# Side-chain changes in a minibinder for an RsbRD protein

The target is an RsbT co-antagonist protein RsbRD N-terminal domain-containing protein from Desulfovibrionaceae, possibly a single domain of it: MRHELKAIFSEHKQQITDEWVAAIFGTYDIDTVGFLRTQDNAFLNPVGNKTKKATVALIDALLDDELDSDTVTPAVNEIIQVRAVQQFEADQAMSVLFVLKSIIRKHIVPKLSKSEEFADLLELESKIDSLALVGFRIYAECRDKIQRMRVDEFKRKHFQLLKRAERILEKPVGEPES

The starting design is a 70-residue minibinder: MSEFLIKLSKELKESAKKLFSSYSSPDDIEKMADEIVEKYEDSGLSKSELKSIIKLNLAYYIEEALLASN

Computed backbone of the complex, before any changes:
């Protein structure tokens, strides 16, 4: 049974992967999308290259019996963490993980006929929901780290301001200002 | 083109290291991108296209630095 869904999925795996990459790139502005799609060199376009590798790794992991956190977490990170730096809203940053369900349904559902195959698809979609939870954790941790850096910068500015104020307050009162 | 992009990518990686040590907002990426755009105006890309590429890669290298920290 799982073998039968795997066979159907494997037949469409490249189409699903390509459409998912296109959906992820499509969340950027038109100039960025053009670059992401056309520059194949991994040194010149690391975002595009790593996104493609991560989507392949995640699709392969979804076909395994169990999700492996050590495989899944780095791959989800390649998709999600840069979006946290770019200040996508949480729903916008994570929407691409959910859009995979629509892509899979489009290619796979027309090929299914047995109730057991639909049950296996529902299990696969539950694995995708687990990926979305990993994505949310990564997004939240990244945003928290950025906010800690901002608080530390604010503290440094206030420390320097306080030191400056202490020097001013230590000046004798009544000195000429000129 | 390829030589231009290699030179640009090396500069973006170095610039992101500077930004990471003082990164406080997306505005910092925007300001750095404007500076770098002026250096590479003769690239054959429009300013808008060049700026988009620079911003994308600066954000990536900052994220890479975040991963490496801790």
């Amino acid at each position: 049974m799982r073998h039968e869904l795997k066979a159907i999925f494997s037949e469409h795996k490249q189409q699903i992967t390509d459409e998912w990459v296109a959906a992820i790139f499509g969340t950027y502005d038109i100039d960025t999308v053009g670059f992401l799609r056309t520059q194949d060199n991994a040194f010149l376009n690391p975002v595009g290259n790593k996104t493609k590798k991560a989507t392949v790794a995640l699709i392969d992991a979804l076909l395994d019996d169990e999700l492996d956190s050590d495989t899944v977490t780095p791959a989800v990170n390649e998709i999600i963490q840069v979006r946290a730096v770019q200040q996508f809203e949480a729903d916008q940053a994570m929407s691409v993980l959910f859009v995979l369900k629509s892509i899979i349904r489009k290619h796979i559902v027309p090929k299914l006929s047995k109730s057991e195959e639909f049950a296996d698809l529902l299990e696969l979609e539950s694995k995708i929901d687990s990926l979305a939870l990993v994505g949310f954790r990564i997004y939240a941790e990244c945003r928290d780290k950025i906010q800690r850096m901002r608080v530390d910068e604010f503290k440094r500015k206030h420390f320097q301001l306080l030191k400056r104020a202490e020097r001013i307050l230590e000046k004798p009162v009544g000195e000429p200002e000129s | 083109m390829s030589e231009f992009l290699i030179k640009l990518s090396k500069e973006l990686k170095e610039s992101a290291k500077k930004l990471f040590s003082s990164y406080s907002s997306p505005d910092d990426i925007e300001k750095m991108a404007d500076e770098i755009v002026e250096k590479y105006e003769d690239s054959g890309l429009s300013k808008s296209e060049l700026k988009s590429i620079i911003k994308l890669n600066l954000a990536y290298y900052i994220e890479e630095a975040l991963l490496a920290s801790n």

The site is formed by target helices and nearby loops. The binder's third helix runs from target D29 and D31, past F35 and V47, to V82, V85 and K145. Its first helix and the following loop reach target F43, L44, Q87, M149 and R150.

All structures and effects on binding here are a model's predictions, and none has been measured. Each mutant is made from, and compared with, the best design so far, called the reference.

## L66P

What happens when binder L66 becomes proline?

L66P is predicted to be strongly deleterious. L66, late in the third helix, rests against target K145 and I146, and its backbone hydrogen-bonds to K145. The mutant cannot be placed reliably on the target. Proline lacks a backbone NH and strains helices, so it probably disturbs this turn as well as removing leucine's reach.

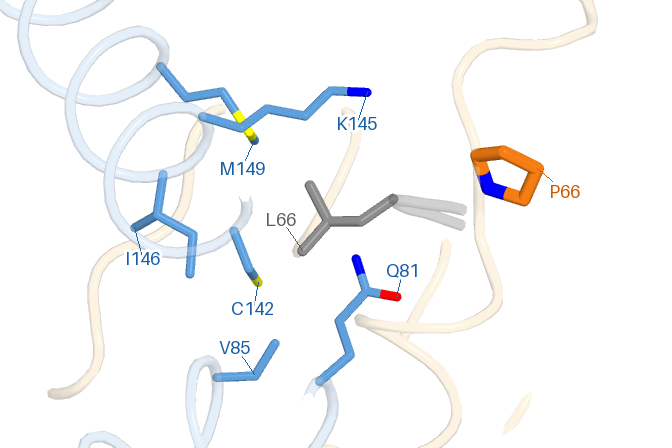
L66P laid onto the earlier design's pose near target K145 and I146, with the old side chain gray, the new one orange and target residues blue. The close-ups each come from a single predicted structure, whose polar contacts are dashed; the text goes by what most predictions agree on, which may be fewer bonds.

## E63Y

How does tyrosine compare with glutamate at binder position 63?

E63Y outperforms the starting design in silico and becomes the reference. E63, in the third helix, lies against target Q81 and V82. Y63 keeps these neighbors, leans on target E78 and hydrogen-bonds to N77 and E78. Binder Y60 also reaches target V82, while binder L67 loses Q81. An uncharged ring plausibly suits the valine surface, and it removes a negative charge near E78.

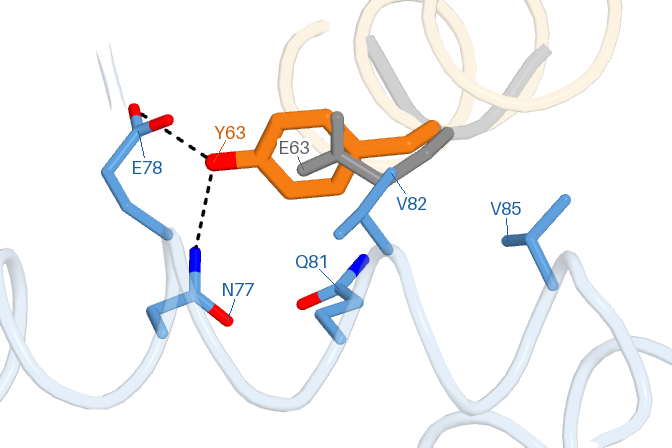
E63Y with target N77, E78, Q81, V82 and V85.

## A59V and L66Q

What follows from pairing A59V with L66Q?

The pair scores far below the reference. In the third helix, A59 sits against target Q86 and L66 against K145 and I146, but the mutant has no dependable bound arrangement. Valine may crowd a tight spot, or glutamine may be too polar for its neighbors. Neither change can be blamed individually.

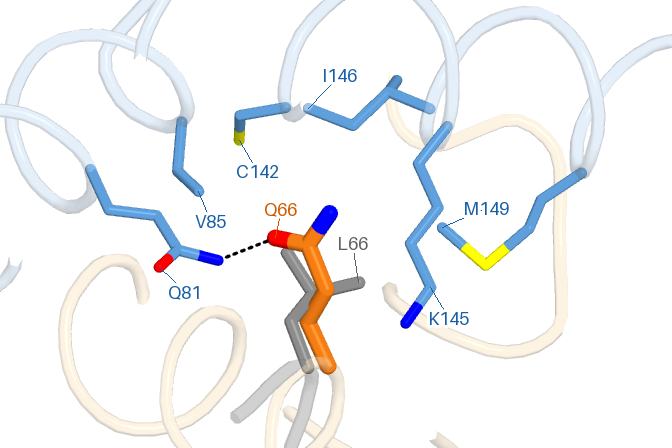
L66Q with target V85, K145, I146 and M149.

## Y60M

What is the effect of methionine in place of binder Y60?

The modelled interface deteriorates sharply with Y60M. Y60, midway along the third helix, covers target P46, V47, K50 and V82, and without it the model finds no convincing way to dock the binder. Methionine is also hydrophobic, but its thin, flexible chain probably cannot replace a broad ring.

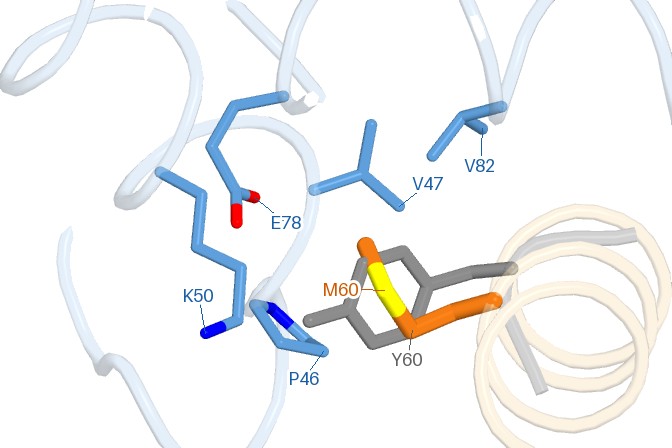
Y60M with target P46, V47, K50 and V82.

## E49K

What does reversing the charge at binder position 49 do?

E49K is predicted to be beneficial and joins Y63 in the reference. E49, early in the third helix, presses a negative charge close to target D31. K49 only grazes D31, so relief of repulsion is a likelier explanation than a new salt bridge. The gain comes even though binder L66 loses contact with target I146.

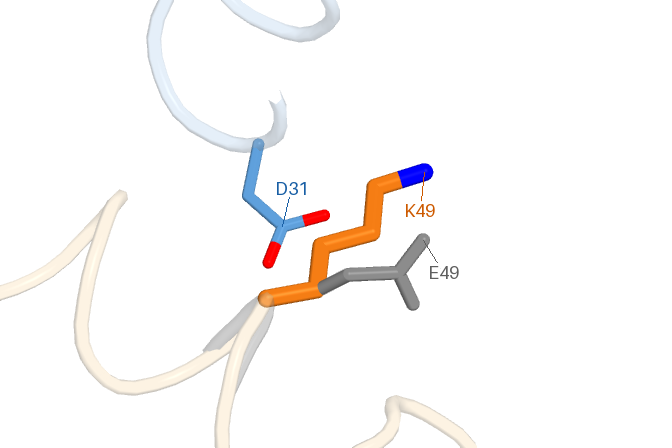
E49K with target D31.

## L66I

How does isoleucine fare at binder position 66?

L66I is predicted to be neutral, so leucine stays. In this reference L66 rests against target K145, whereas I66 also reaches I146, and binder Y23 gains contact with target M149. These additions bring no clear advantage. Taken with the proline and glutamine mutants, this suggests that the position accepts a leucine-sized hydrophobic residue that can sit in a helix.

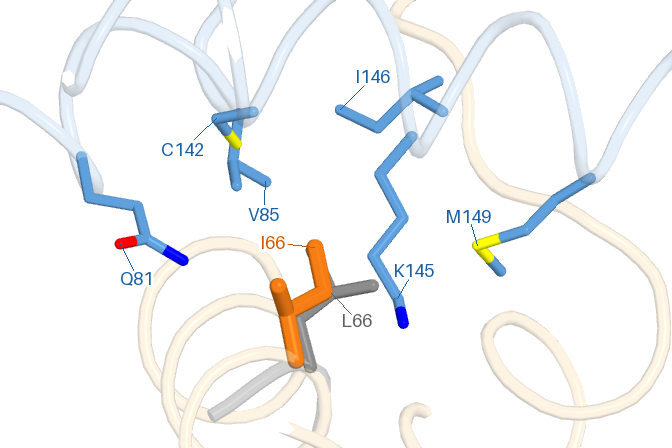
L66I with target K145, I146 and M149.

## N57T and Y63L

What results when N57T and Y63L are made together?

The modelled interface improves, and both changes enter the reference. In the third helix, N57 hydrogen-bonds to the backbone of target L44, while T57 makes no lasting contact. L63 gives up tyrosine's hydrogen bond and packing with target E78, keeps Q81 and V82, and adds V85. Binder L66 and L67 regain target I146 and Q81, respectively, while binder L56 loses Y28.

Leucine may fit the two valines well enough to outweigh the lost hydrogen bonds, although this mutant cannot separate the two changes.

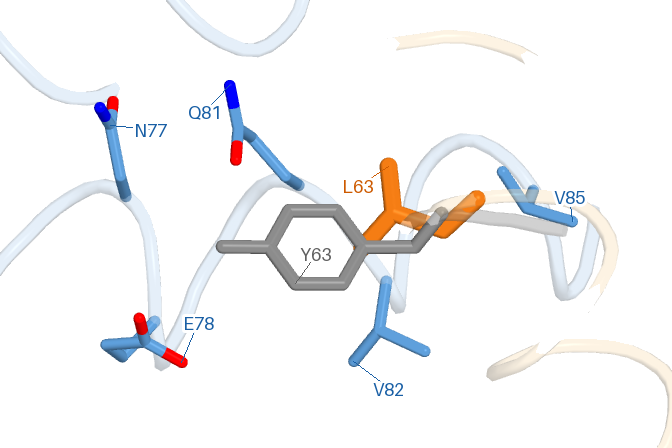
Y63L with target E78, Q81, V82 and V85.

## L63W

What does tryptophan do at binder position 63?

L63W underperforms in silico by a wide margin. W63 still meets target Q81 and V82, hydrogen-bonds to Q81 and reaches E78, but it loses V85. Binder L67 also loses Q81. The contacts do not fully explain the drop, since tyrosine has a similar footprint and scores above glutamate. The larger double ring may be too bulky to seat well.

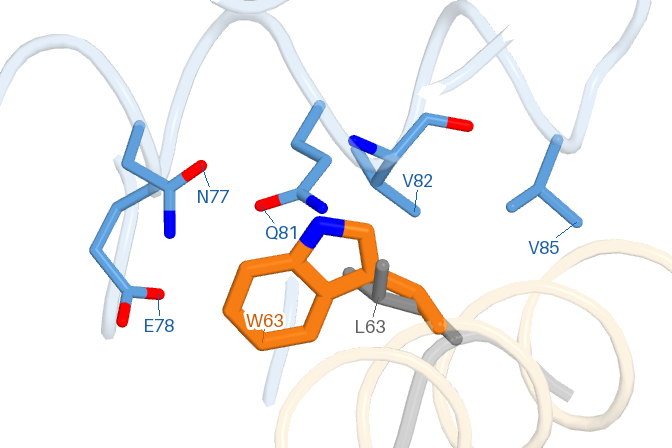
L63W with target E78, Q81, V82 and V85.

## I62S

What comes of replacing binder I62 with serine?

I62S scores well below the reference. I62, in the third helix, nestles against target V85, which the short, polar serine hardly reaches. A new contact between binder Y23 and target R156 does not compensate. The likely cost is the loss of hydrophobic cover over V85.

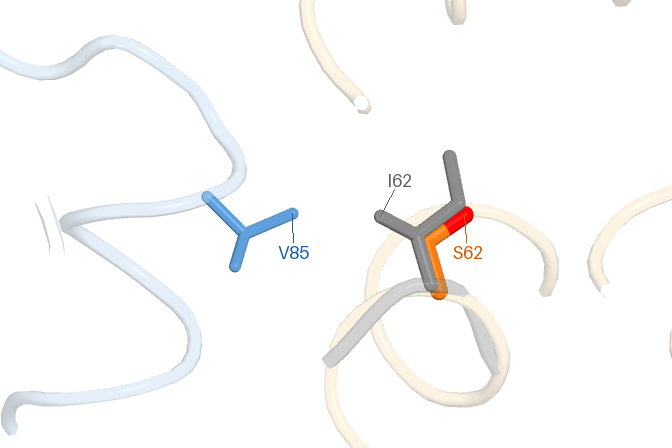
I62S with target V85.

## N70K

How does the design respond to lysine at the binder's last position?

N70K scores about level with the reference and is not kept. Asparagine and lysine both merely brush target K145. This terminal residue is probably free enough to hold a like charge out of the way.

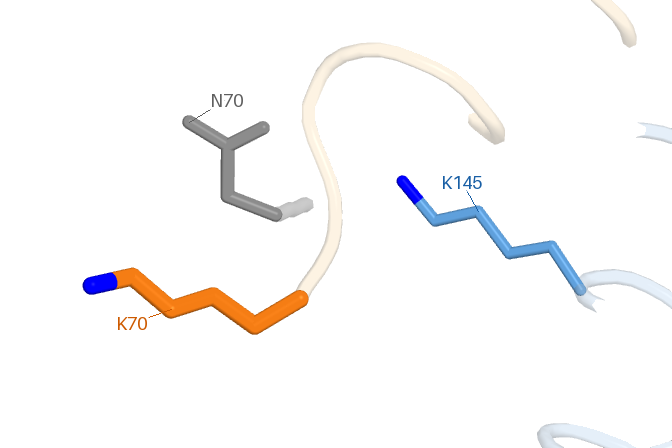
N70K with target K145.

## F20I

What happens when binder F20 becomes isoleucine?

The modelled interface is essentially unchanged by F20I, and phenylalanine stays. From the first helix, either side chain lies against target M149. This contact appears to be served by a hydrophobic group, with or without a ring.

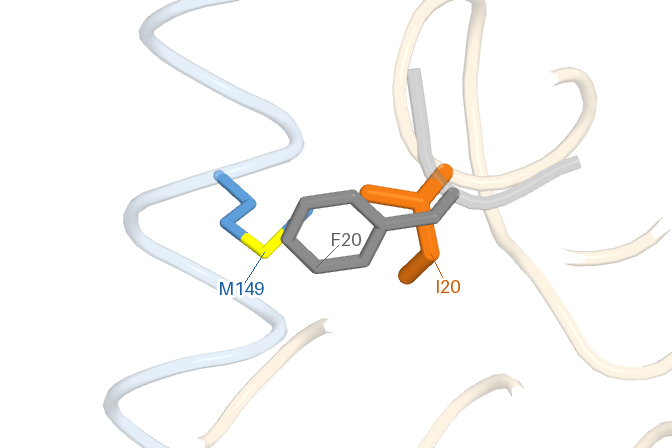
F20I with target M149.

## F20E and P26A

What is the combined effect of F20E and P26A?

Together they are predicted to be highly deleterious. F20 contacts target M149, and P26, in the following loop, contacts target Q87. With both replaced, the binder's position becomes uncertain. Glutamate may be a poor partner for methionine, and alanine may loosen the loop, but their contributions cannot be told apart.

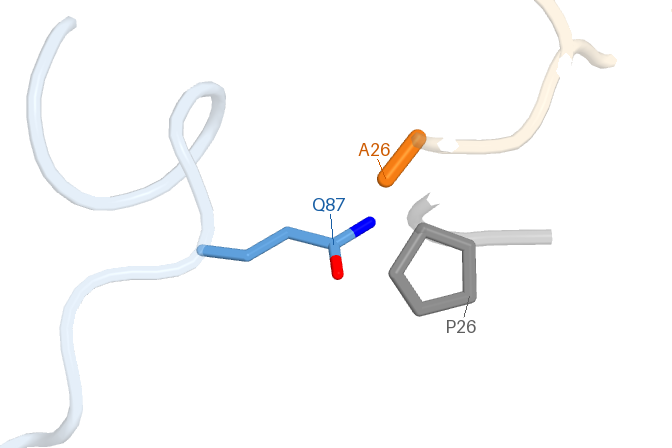
P26A with target Q87.

## T57N and I62L

How does the binder do with both T57N and I62L?

The pair is predicted to be neutral, leaving the reference as it is. N57 restores the hydrogen bond to the backbone of target L44, and L62 covers target V85 as isoleucine does. Unless the effects cancel, that hydrogen bond adds little and either hydrophobic residue serves at 62. This also hints, without proof, that Y63L drives the earlier paired gain.

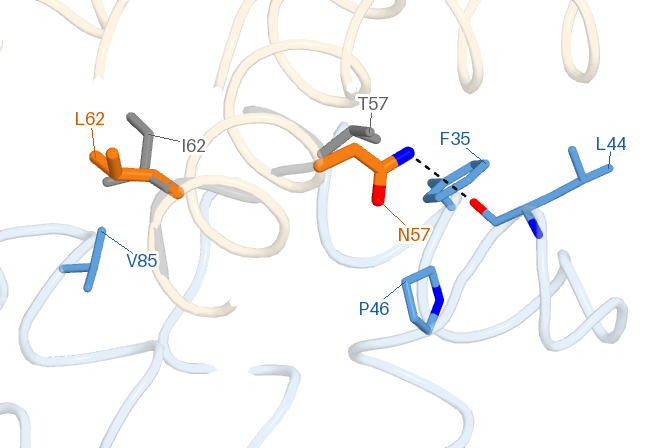
T57N and I62L with target F35, L44, P46 and V85.

## L56Y

What follows when tyrosine replaces binder L56?

L56Y falls far below the reference in silico. L56 projects from the third helix into a largely hydrophobic pocket of target T32, F35, L36 and V47. The mutant yields no trustworthy complex, probably because the longer ring and its hydroxyl do not fit there.

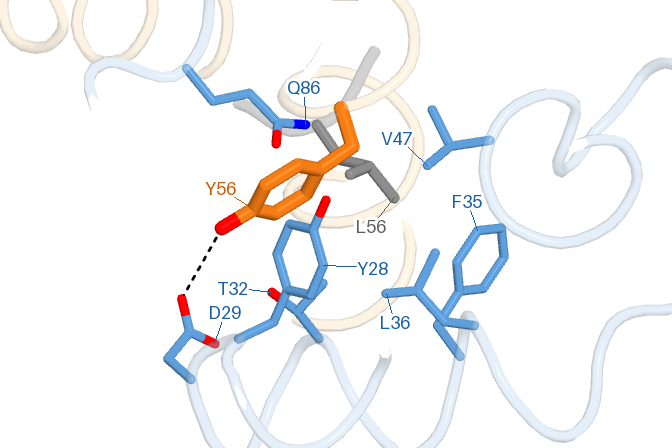
L56Y with target T32, F35, L36 and V47.

## S52K

What does lysine do at binder position 52?

With S52K the modelled interface deteriorates severely. S52, in the third helix, hydrogen-bonds to target D29 and T32 and fits closely against D31 and T32. Lysine might seem suited to the aspartates, yet no reliable binding arrangement emerges. The spot probably needs serine's small size and short-range hydrogen bonds more than an opposite charge.

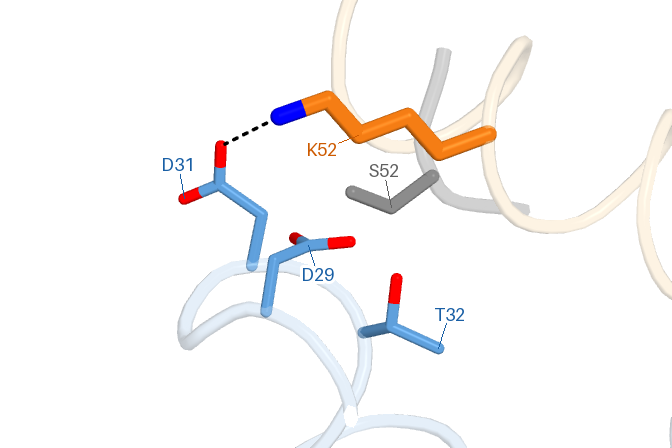
S52K with target D29, D31 and T32.

## What the predictions favor

The best design carries E49K, N57T and E63L. It scores far above the start, and its interface is predicted with confidence.

Its sequence is: MSEFLIKLSKELKESAKKLFSSYSSPDDIEKMADEIVEKYEDSGLSKSKLKSIIKLTLAYYILEALLASN

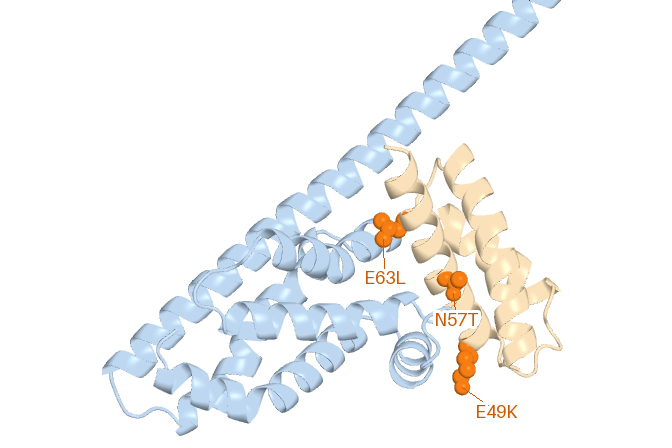
The whole final complex, with the target pale blue, the binder pale orange and the side chains that differ from the start as orange spheres.

The binder's third helix carries most of the modelled interface. The predictions favor leucine at 56 for the pocket around target F35 and V47, and tyrosine's broad ring at 60 over target P46, V47 and K50. They favor medium-sized hydrophobic residues along target V82, V85 and I146: isoleucine or leucine at 62 and 66, and leucine at 63. Near target D29 and D31, they favor a small hydrogen-bonding residue at 52 and lysine over glutamate at 49.

Outside that helix, phenylalanine or isoleucine at 20 can cover target M149, and the terminal position tolerates asparagine or lysine. The predictions argue against extra bulk at 52 and 56, tryptophan at 63, methionine at 60, serine at 62 and proline at 66, as well as the pairs A59V with L66Q and F20E with P26A. Across this site, a close fit appears to count for more than an added hydrogen bond.